The target is ribosomal protein S30 of the 30S subunit, from the bacterial family Cyclobacteriaceae. Its sequence is: MNYTENYKGIKIDVQAPQVDLPDGVQAQIRKAIDKLSRFTNSINAIDLYFNISGTGKTAERILGMRVGVPGPDVFSEERGKDRWNTMLRAVTDKNIRQLQKDK

The site is a face of beta strands that mixes aromatic and charged side chains, bordered by a loop and by the end of the C-terminal helix. The binder was a 123-residue nanobody, which started as: QLQLVESGGGLVQAGGSLRLSCTASGFASSMGWFRQGPGKEREFVASIMGSGGFKEYADSVKGRFTISRDNAKNTLYLQMNSLKSEDTAVYYCAARAANASGRFRSEDYYDYWGKGTRVTVSS

Folding the sequences together gives this model.
């Protein structure tokens, strides 16, 4: 499932070409953006990908998020066997931590 | 321990093209190219983040350089077209293995580095 949308002036690009995403993932992505927005008011783009790496016993879910801001963009990735929504919250929290770091 | 080996550097005339390669000994979630010109600090050139393949370029190379990756071969490429004398540098391959988080234009984002390959652009 691939899609793009404009949410509160933020360009969202989601790539999940080989992954069946759970129902309501779009609403969860919007919640993640709302959470990010509490820590910066300058987000202009969010890029997400959902992928599976490996086969059989080694198969893992991969979720990556790029947050586009003025200045250096931040990127975080989660890899594991958790549910997609759990991983989305984790990558969102990782990016919040990076956005809070002072230069 | 991830090992990175660059190749493809050389001497080329301005306006010419080169293709750099970097072979990794295993999987990396993000891979990129940095370069260090004479008397300059090392700078970001381009990266591919994660298996989804987000591509980012420094403004100075956008439209002229193309980054790509062959996951089956664990190999990163940099196609450099319309080369300028300002592109003369040692080009370094860099990689971040897993659970990446950070500012991917920063050297600190990457844990593993190649030894570099020299590119010289003559007028």
């Amino acid at each position: 499932m691939n899609y793009t949308e404009n949410y509160k002036g933020i360009k969202i690009d989601v790539q999940a070409p080989q992954v069946d995403l759970p129902d309501g993932v779009q609403a969860q992505i919007r919640k993640a953006i709302d959470k990010l927005s509490r820590f910066t008011n300058s987000i202009n783009a969010i890029d997400l990908y959902f992928n599976i790496s490996g086969t059989g016993k080694t198969a893992e879910r991969i979720l990556g998020m790029r947050v586009g801001v003025p200045g250096p963009d931040v990127f975080s990735e989660e890899r594991g066997k958790d549910r997609w929504n759990t991983m989305l919250r984790a990558v969102t929290d990782k990016n919040i931590r990076q956005l809070q770091k002072d230069k | 321990q991830l090992q990175l080996v660059e190749s493809g550097g050389g001497l080329v005339q301005a306006g010419g093209s080169l293709r750099l390669s970097c072979t990794a000994s295993g999987f990396a979630s993000s891979m990129g190219w940095f370069r260090q010109g004479p008397g300059k600090e090392r700078e970001f050139v381009a990266s591919i983040m994660g298996s989804g393949g987000f591509k980012e370029y420094a403004d100075s190379v956008k439209g002229r350089f193309t980054i790509s990756r062959d996951n089956a071969k664990n190999t990163l490429y940099l196609q450099m077209n319309s080369l300028k004398s300002e592109d003369t540098a040692v080009y370094y391959c860099a990689a971040r293995a897993a659970n990446a988080s950070g500012r991917f234009r920063s050297e600190d984002y990457y844990d593993y580095w190649g030894k570099g390959t020299r590119v010289t652009v003559s007028s």

All structures and effects on binding described here were computed, and none was measured. Residues are numbered sequentially along each chain, without an antibody numbering scheme. Each variant was made from the best design so far, called the template, and compared with it.

The first variant changed binder Arg103 to Tyr. The arginine lay against target Pro72 and Val74 and hydrogen bonded to the backbone of Pro72 and Gln98. With this mutation, predicted binding worsened. The variant could not be placed reliably on the target, but a rigid ring probably could not reproduce the arginine's bonds to two separate stretches of backbone.

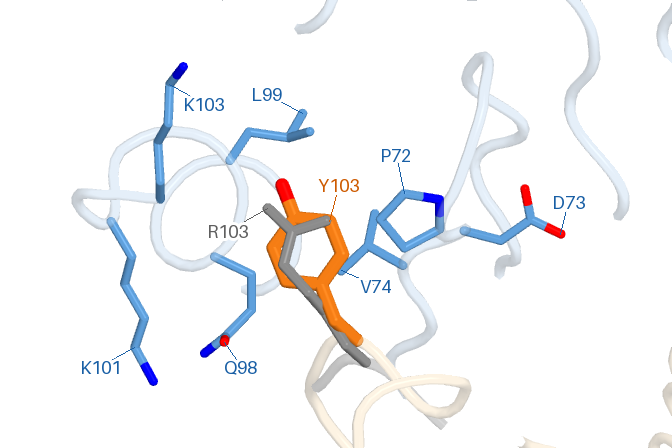
Binder Arg103 to Tyr near target Pro72, Val74 and Gln98, with the old side chain in gray, the new one in orange and target residues in blue. Dashes in these pictures mark polar contacts in a single prediction; the text goes by what most predictions agree on, which may be fewer bonds.

Binder Ser29, which hydrogen bonded to target Glu77, was changed to Gly. Association was predicted to be strongly disfavored relative to the template. No dependable pose emerged. Glycine removes the hydroxyl and makes the backbone more flexible, and either effect may have mattered.

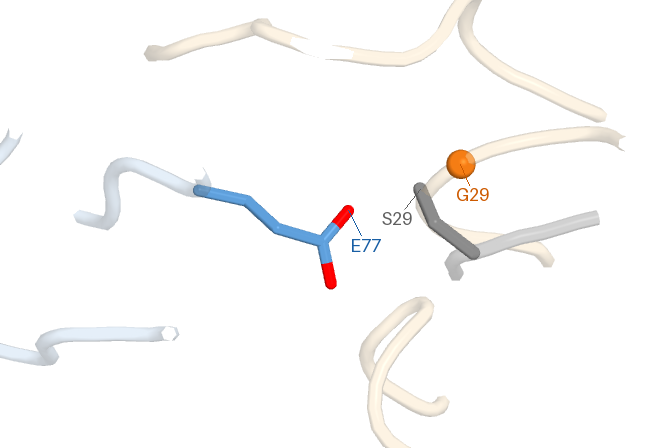
Binder Ser29 to Gly, with target Glu77.

Binder Phe104 rested against target Arg66, Asp73, Val74 and Phe75. Following the mutation of Phe104 to Tyr, the nanobody was predicted to bind more strongly, and this variant became the template. The ring still touched Arg66, Asp73 and Phe75, and it added a hydrogen bond to Asp73. Tyrosine likely suited the spot because it offers an aromatic surface with a polar tip for the charged neighbors.

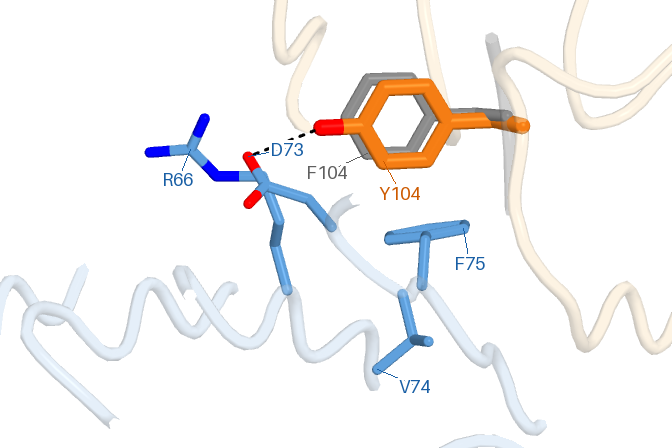
Binder Phe104 to Tyr among target Arg66, Asp73, Val74 and Phe75.

Binder Ser101 hydrogen bonded to target Ser76 and sat against both that residue and Lys94. Changing Ser101 to Phe left the modeled hold on the target far looser. The new binding geometry was uncertain, but phenylalanine cannot make the serine's side-chain bond and was probably too bulky for the space between strand and helix.

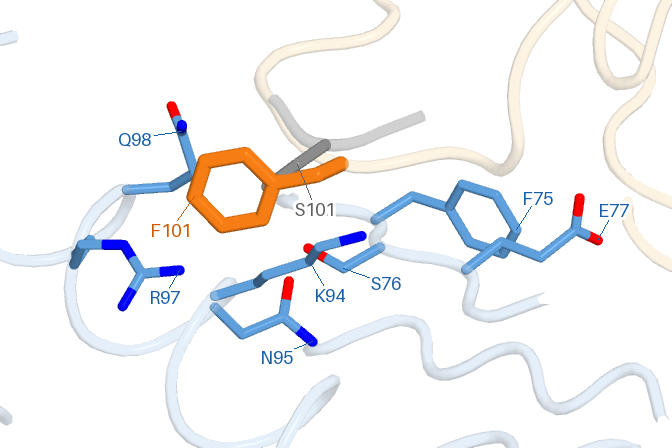
Binder Ser101 to Phe, overlaid on the template's pose near target Ser76 and Lys94.

Next came binder Gly102 to Gln, at a residue whose backbone hydrogen bonded to the backbone of target Phe75. The resulting complex was predicted to be much looser than the template's, and its contacts could not be assigned with confidence. Backbone pairing draws two chains close together, so there may have been no room for a side chain.

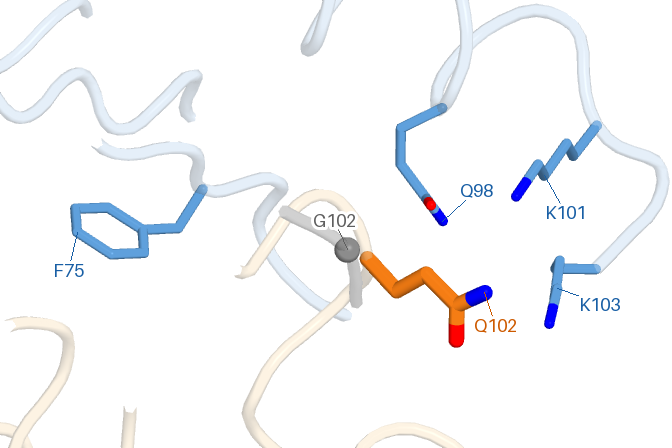
Binder Gly102 to Gln near target Phe75 and Gln98.

Binder Arg103 to Tyr was then tried on the template containing Tyr104. Here the arginine bonded to the backbone of target Pro72 and Gln98 and touched target Pro72, Val74 and Lys103. Predicted binding worsened sharply, again without a trustworthy pose. The neighboring tyrosine apparently did nothing to make the arginine dispensable.

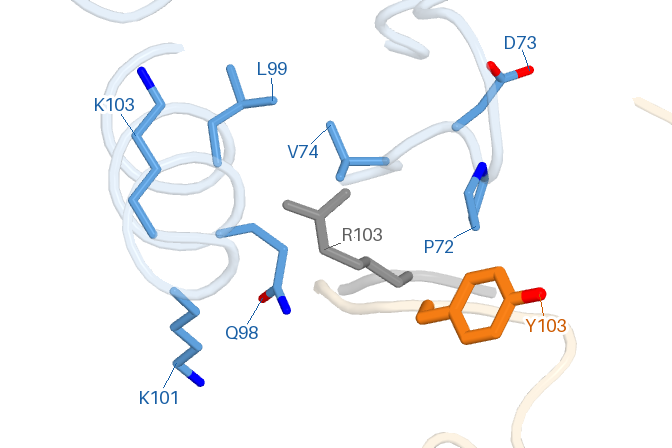
Binder Arg103 to Tyr beside target Pro72, Gln98 and Lys103.

One variant combined binder Phe27 to Asn with Gly102 to Phe. Phe27 leaned on target Arg79, while Gly102 paired with the backbone of target Phe75. Modeled association was heavily disfavored relative to the template, and the nanobody found no well-defined placement. Crowding at position 102 would fit the glutamine result, but losing the ring at position 27 could also have contributed.

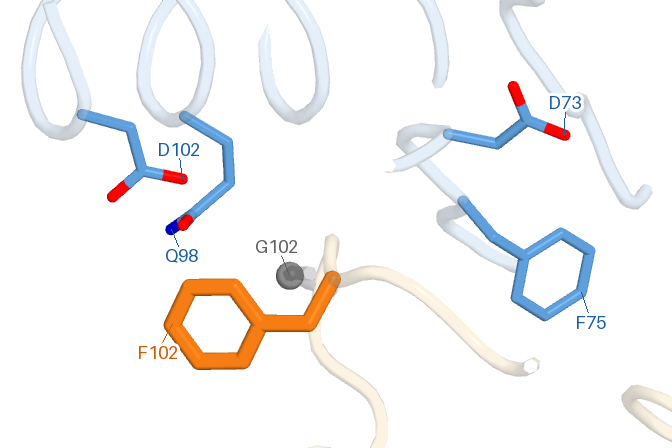
Binder Gly102 to Phe, one of the paired mutations, near target Asp73 and Phe75.

Binder Gly52 only grazed target Tyr49. After the mutation of Gly52 to Ile, the nanobody was expected to bind about as strongly as before, so the template was kept. Isoleucine contacted target Tyr49, Ile62 and Phe75, and its backbone bonded to Glu77. Elsewhere, binder Ser51 gained bonds to target Glu77 and Arg79, and binder Arg105 formed a salt bridge with target Asp73. Losses may have offset these gains, notably that of the salt bridge between binder Glu56 and target Arg66.

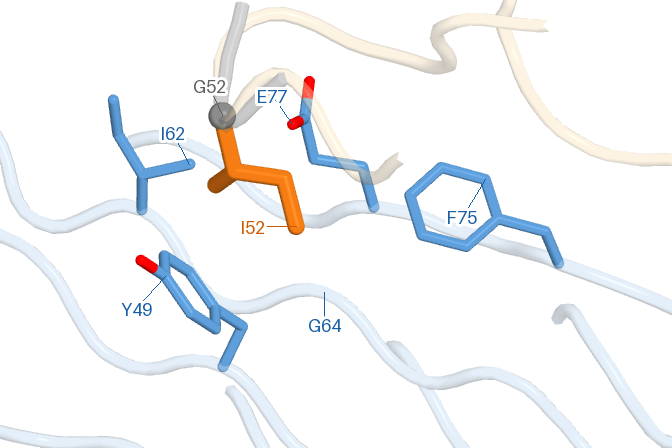
Binder Gly52 to Ile near target Tyr49, Ile62 and Phe75, with the template overlaid on the new pose.

Binder Met49 lay against target Phe75. Changing Met49 to Leu made the predicted hold far tighter, and the mutation was carried forward. Leucine touched target Arg66 as well as Phe75. Nearby, binder Ser51 gained contact with target Ile62 and a hydrogen bond to Glu77, although binder Arg103 gave up some contacts. The branched, less flexible leucine may have fitted this surface better and helped seat the residues that follow it.

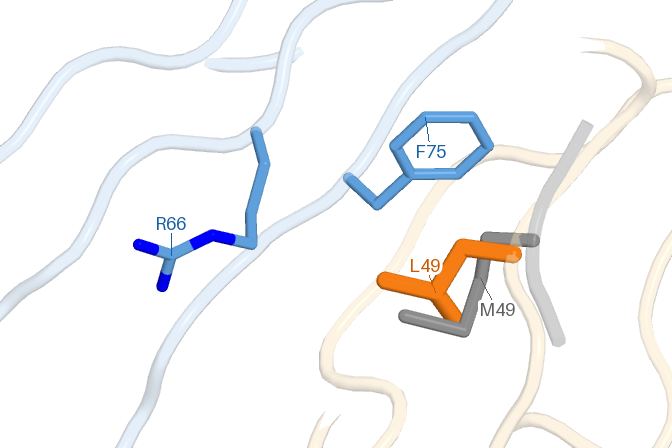
Binder Met49 to Leu, with target Arg66 and Phe75.

In the new template, binder Tyr104 hydrogen bonded to target Arg66 and Asp73 and pressed against both, along with Val74 and Phe75. With Tyr104 changed to Val, the computed complex was much looser. Valine kept only the Phe75 contact, and binder Leu49 and Glu56 lost their packing against target Arg66. A short hydrophobic side chain seemingly lacked both the reach and the polar tip for this patch.

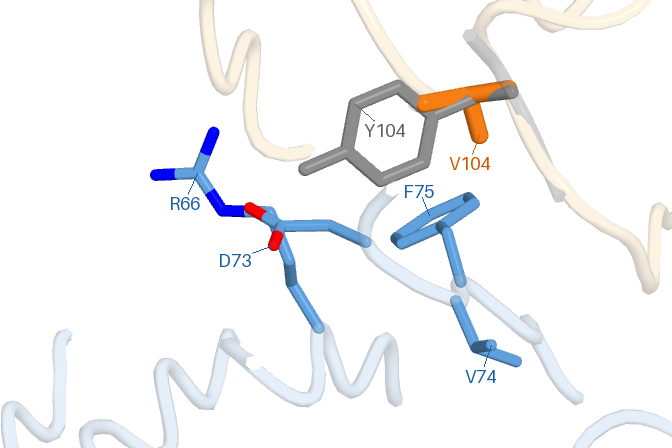
Binder Tyr104 to Val among target Arg66, Asp73, Val74 and Phe75.

Binder Gly50 to Lys and Phe54 to Gln were made together. Gly50 brushed target Phe75 and Glu77, whereas Phe54 spread across target Asp47, Leu48, Tyr49, Arg66 and Phe75. Predicted binding fell steeply, with no reliable structure to inspect. Removing a broad aromatic contact and putting a long, charged chain in a glycine's place are both plausible causes, and this variant could not separate them.

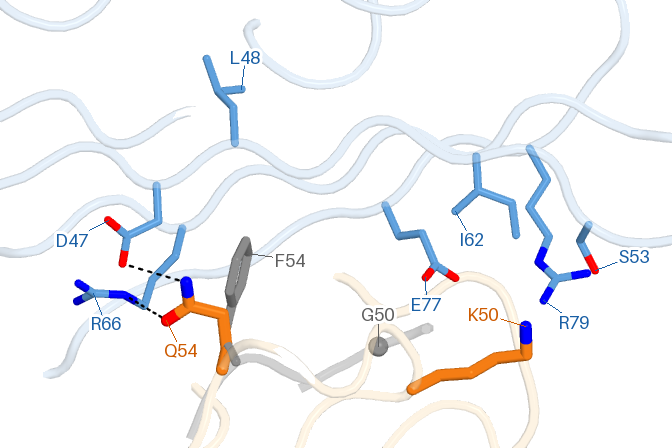
Binder Gly50 to Lys and Phe54 to Gln near target Asp47, Leu48, Arg66 and Glu77.

Binder Gly52, now lightly touching target Tyr49 and Glu77, was changed to Ser. Predicted association was on par with the template, which stayed in place. Serine contacted target Tyr49 and Phe75 and bonded to Glu77 through both backbone and side chain. Meanwhile, binder Ser51 traded its side-chain bond to target Glu77 for one to Arg79. The new bonds may have done little more than replace existing ones, including bonds to water.

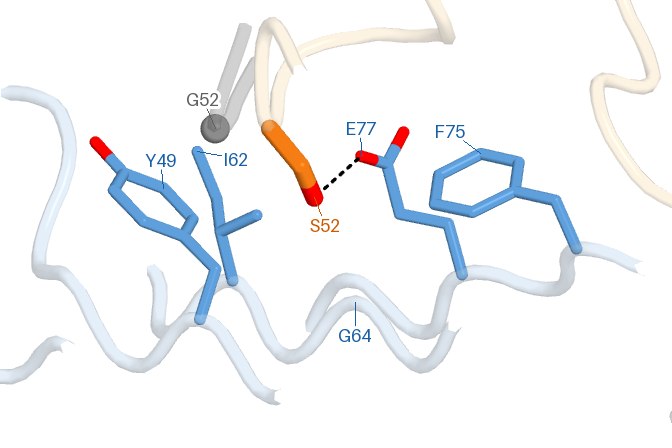
Binder Gly52 to Ser beside target Tyr49, Phe75 and Glu77.

Another variant paired binder Ser30 to Met with Gly52 to Met. Both original residues made only glancing contact, Ser30 with target Phe75 and Gly52 with target Tyr49 and Glu77. Following these mutations, the nanobody was predicted to bind far more weakly, and its position was unresolved. Since position 52 had tolerated isoleucine and serine, crowding at position 30 is a reasonable suspicion, but neither methionine was tested alone.

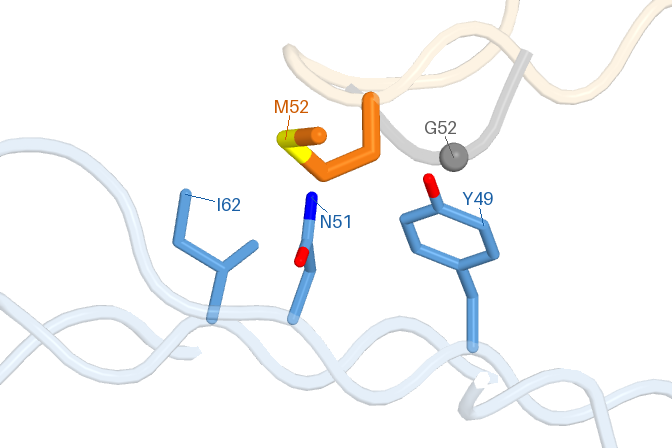
Binder Gly52 to Met, one of the paired mutations, near target Tyr49, Asn51 and Ile62.

At this stage, binder Arg103 rested on target Pro72 and bonded to the backbone of target Gln98 and Lys101. Changing Arg103 to Asp left the modeled hold much looser, with no convincing pose. The end of a helix exposes carbonyl oxygens, which favor hydrogen bond donors and positive charge, so a short, negative side chain was probably a poor match.

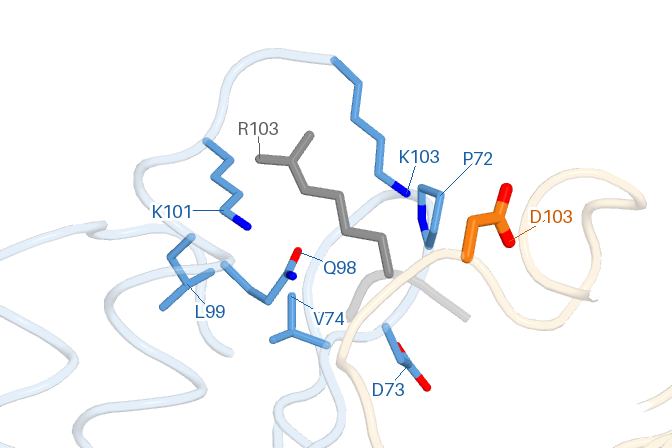
Binder Arg103 to Asp near target Pro72, Gln98 and Lys101.

Binder Arg103 to Leu replaced the same arginine, with its contacts to target Pro72, Gln98 and Lys101. The complex was expected to be far looser than the template's, and its arrangement remained uncertain. Leucine could in principle lie against a proline, but its side chain donates no hydrogen bonds, which suggests that packing alone was insufficient.

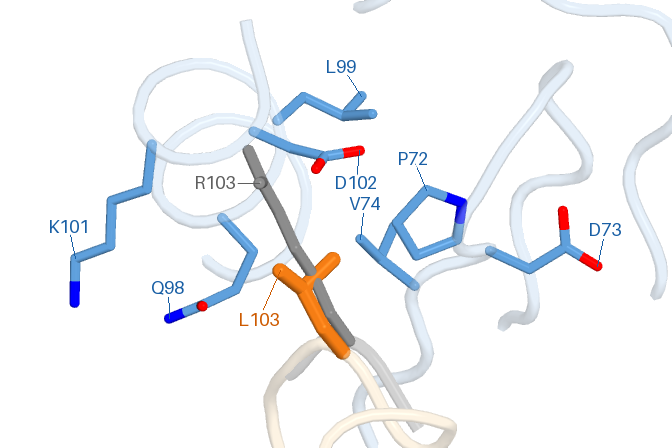
Binder Arg103 to Leu near target Pro72, Gln98 and Lys101.

Binder Ser51 to Ala was combined with Asn99 to Pro. Ser51 touched target Ile62 and bonded to Glu77 through backbone and side chain, while Asn99 had no consistent partner on the target. Predicted binding improved, and both mutations entered the template. Ala51 kept the backbone bond and the Ile62 contact and added packing against target Tyr49, whereas Pro99 just grazed target Lys94. Alanine may have suited its hydrophobic neighbors, and proline may have stiffened the binder's loop, but neither can be credited separately.

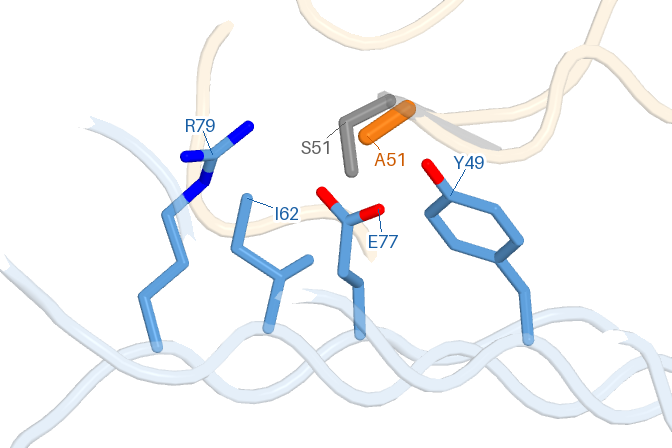
Binder Ser51 to Ala, one of the paired mutations, with target Tyr49, Ile62 and Glu77.

Binder Ala100 to Pro was then made together with Gly102 to Leu. Ala100 touched target Phe75 and paired with the backbone of Glu77, and Gly102 paired with the backbone of Phe75. Computed association was strongly disfavored relative to the template, and no clear pose was found. Either mutation could have disrupted the pairing, since proline lacks a backbone amide hydrogen and leucine adds considerable bulk.

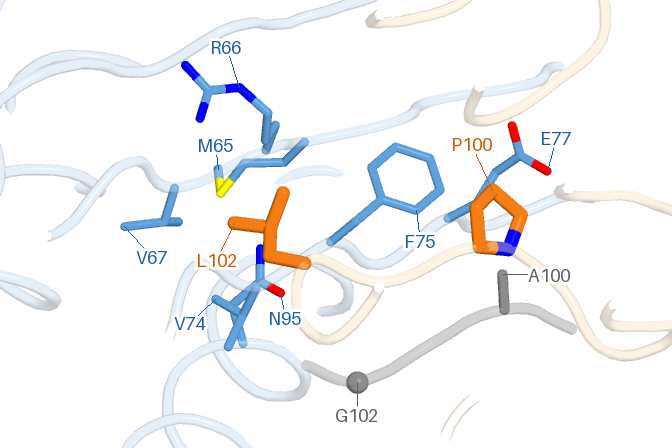
Binder Ala100 to Pro and Gly102 to Leu, overlaid on the template's pose near target Phe75 and Glu77.

Binder Arg103 now touched target Pro72 and bonded to the backbone of target Gln98, Leu99, Lys101 and Lys103. After the mutation of Arg103 to Ser, the nanobody was predicted to bind much more weakly. Serine made only faint contact with target Asp102, and binder Leu49 and Ala100 lost packing against target Arg66 and Phe75, respectively. Serine can donate a hydrogen bond but was probably too short. Like tyrosine, aspartate and leucine, it lacks arginine's combination of length, positive charge and multiple donors.

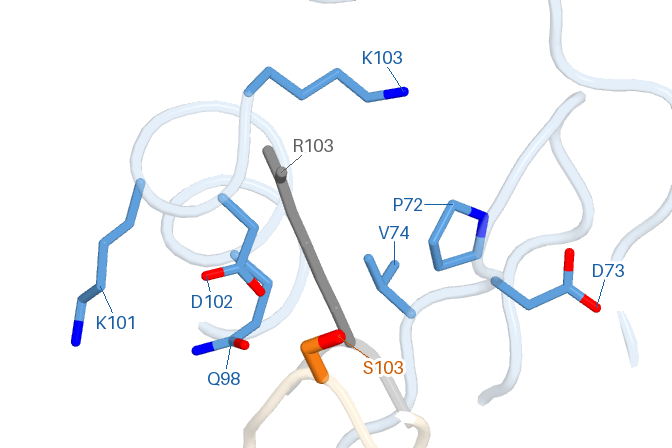
Binder Arg103 to Ser near target Pro72, Gln98 and Asp102.

Binder Leu49, which sat against target Arg66 and Phe75, was changed to Trp. This left the predicted hold far looser than the template's. The variant could not be positioned with confidence, but the double ring was likely too large for a space that had accommodated methionine and leucine.

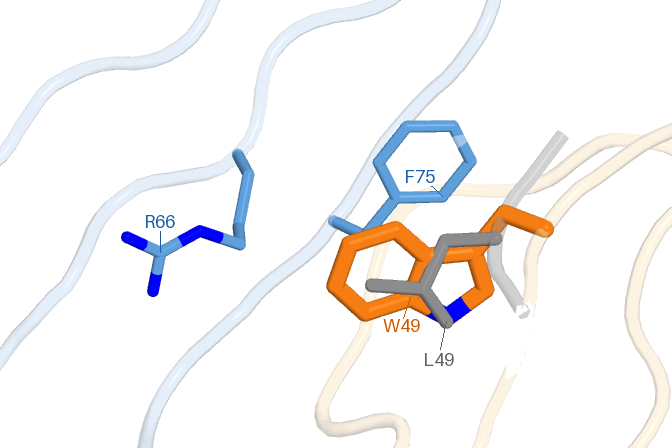
Binder Leu49 to Trp, overlaid on the template's pose with target Arg66 and Phe75.

The best design overall carried Met49 to Leu, Ser51 to Ala, Asn99 to Pro and Phe104 to Tyr. Its interface was modeled with confidence, and its predicted binding was far better than that of the starting nanobody. Its sequence is: QLQLVESGGGLVQAGGSLRLSCTASGFASSMGWFRQGPGKEREFVASILGAGGFKEYADSVKGRFTISRDNAKNTLYLQMNSLKSEDTAVYYCAARAAPASGRYRSEDYYDYWGKGTRVTVSS

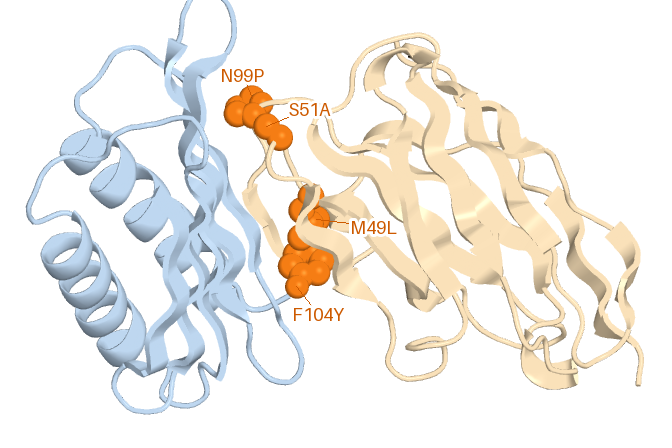
The final complex, with the target in pale blue, the binder in pale orange and side chains that differ from the start as orange spheres.

For this target, the predictions favor a binder that pairs its backbone with the strand bearing target Phe75 and Glu77. Binder Ala100 and Gly102 supplied that pairing, with Ser101 between them bonding to target Ser76, and this stretch appears best kept small. Beside it, the models favor arginine at binder position 103 to reach the backbone at the end of the target's helix, and tyrosine at 104 to pack and hydrogen bond with target Arg66 and Asp73.

Across the target's strands, the predictions favor a medium-sized hydrophobic residue at binder position 49, with leucine the best tried, and a serine at 29 to bond with target Glu77. They also support keeping the broad aromatic contact of binder Phe54 and the combination of Ala51 and Pro99, though these positions were changed only in double mutants. Binder position 52 accepted isoleucine or serine without predicted benefit, so extra contacts alone are a poor guide. The changes to avoid, by these predictions, are added bulk at binder positions 49, 101 and 102, loss of the hydroxyl at 29 or the ring at 104, and replacement of Arg103.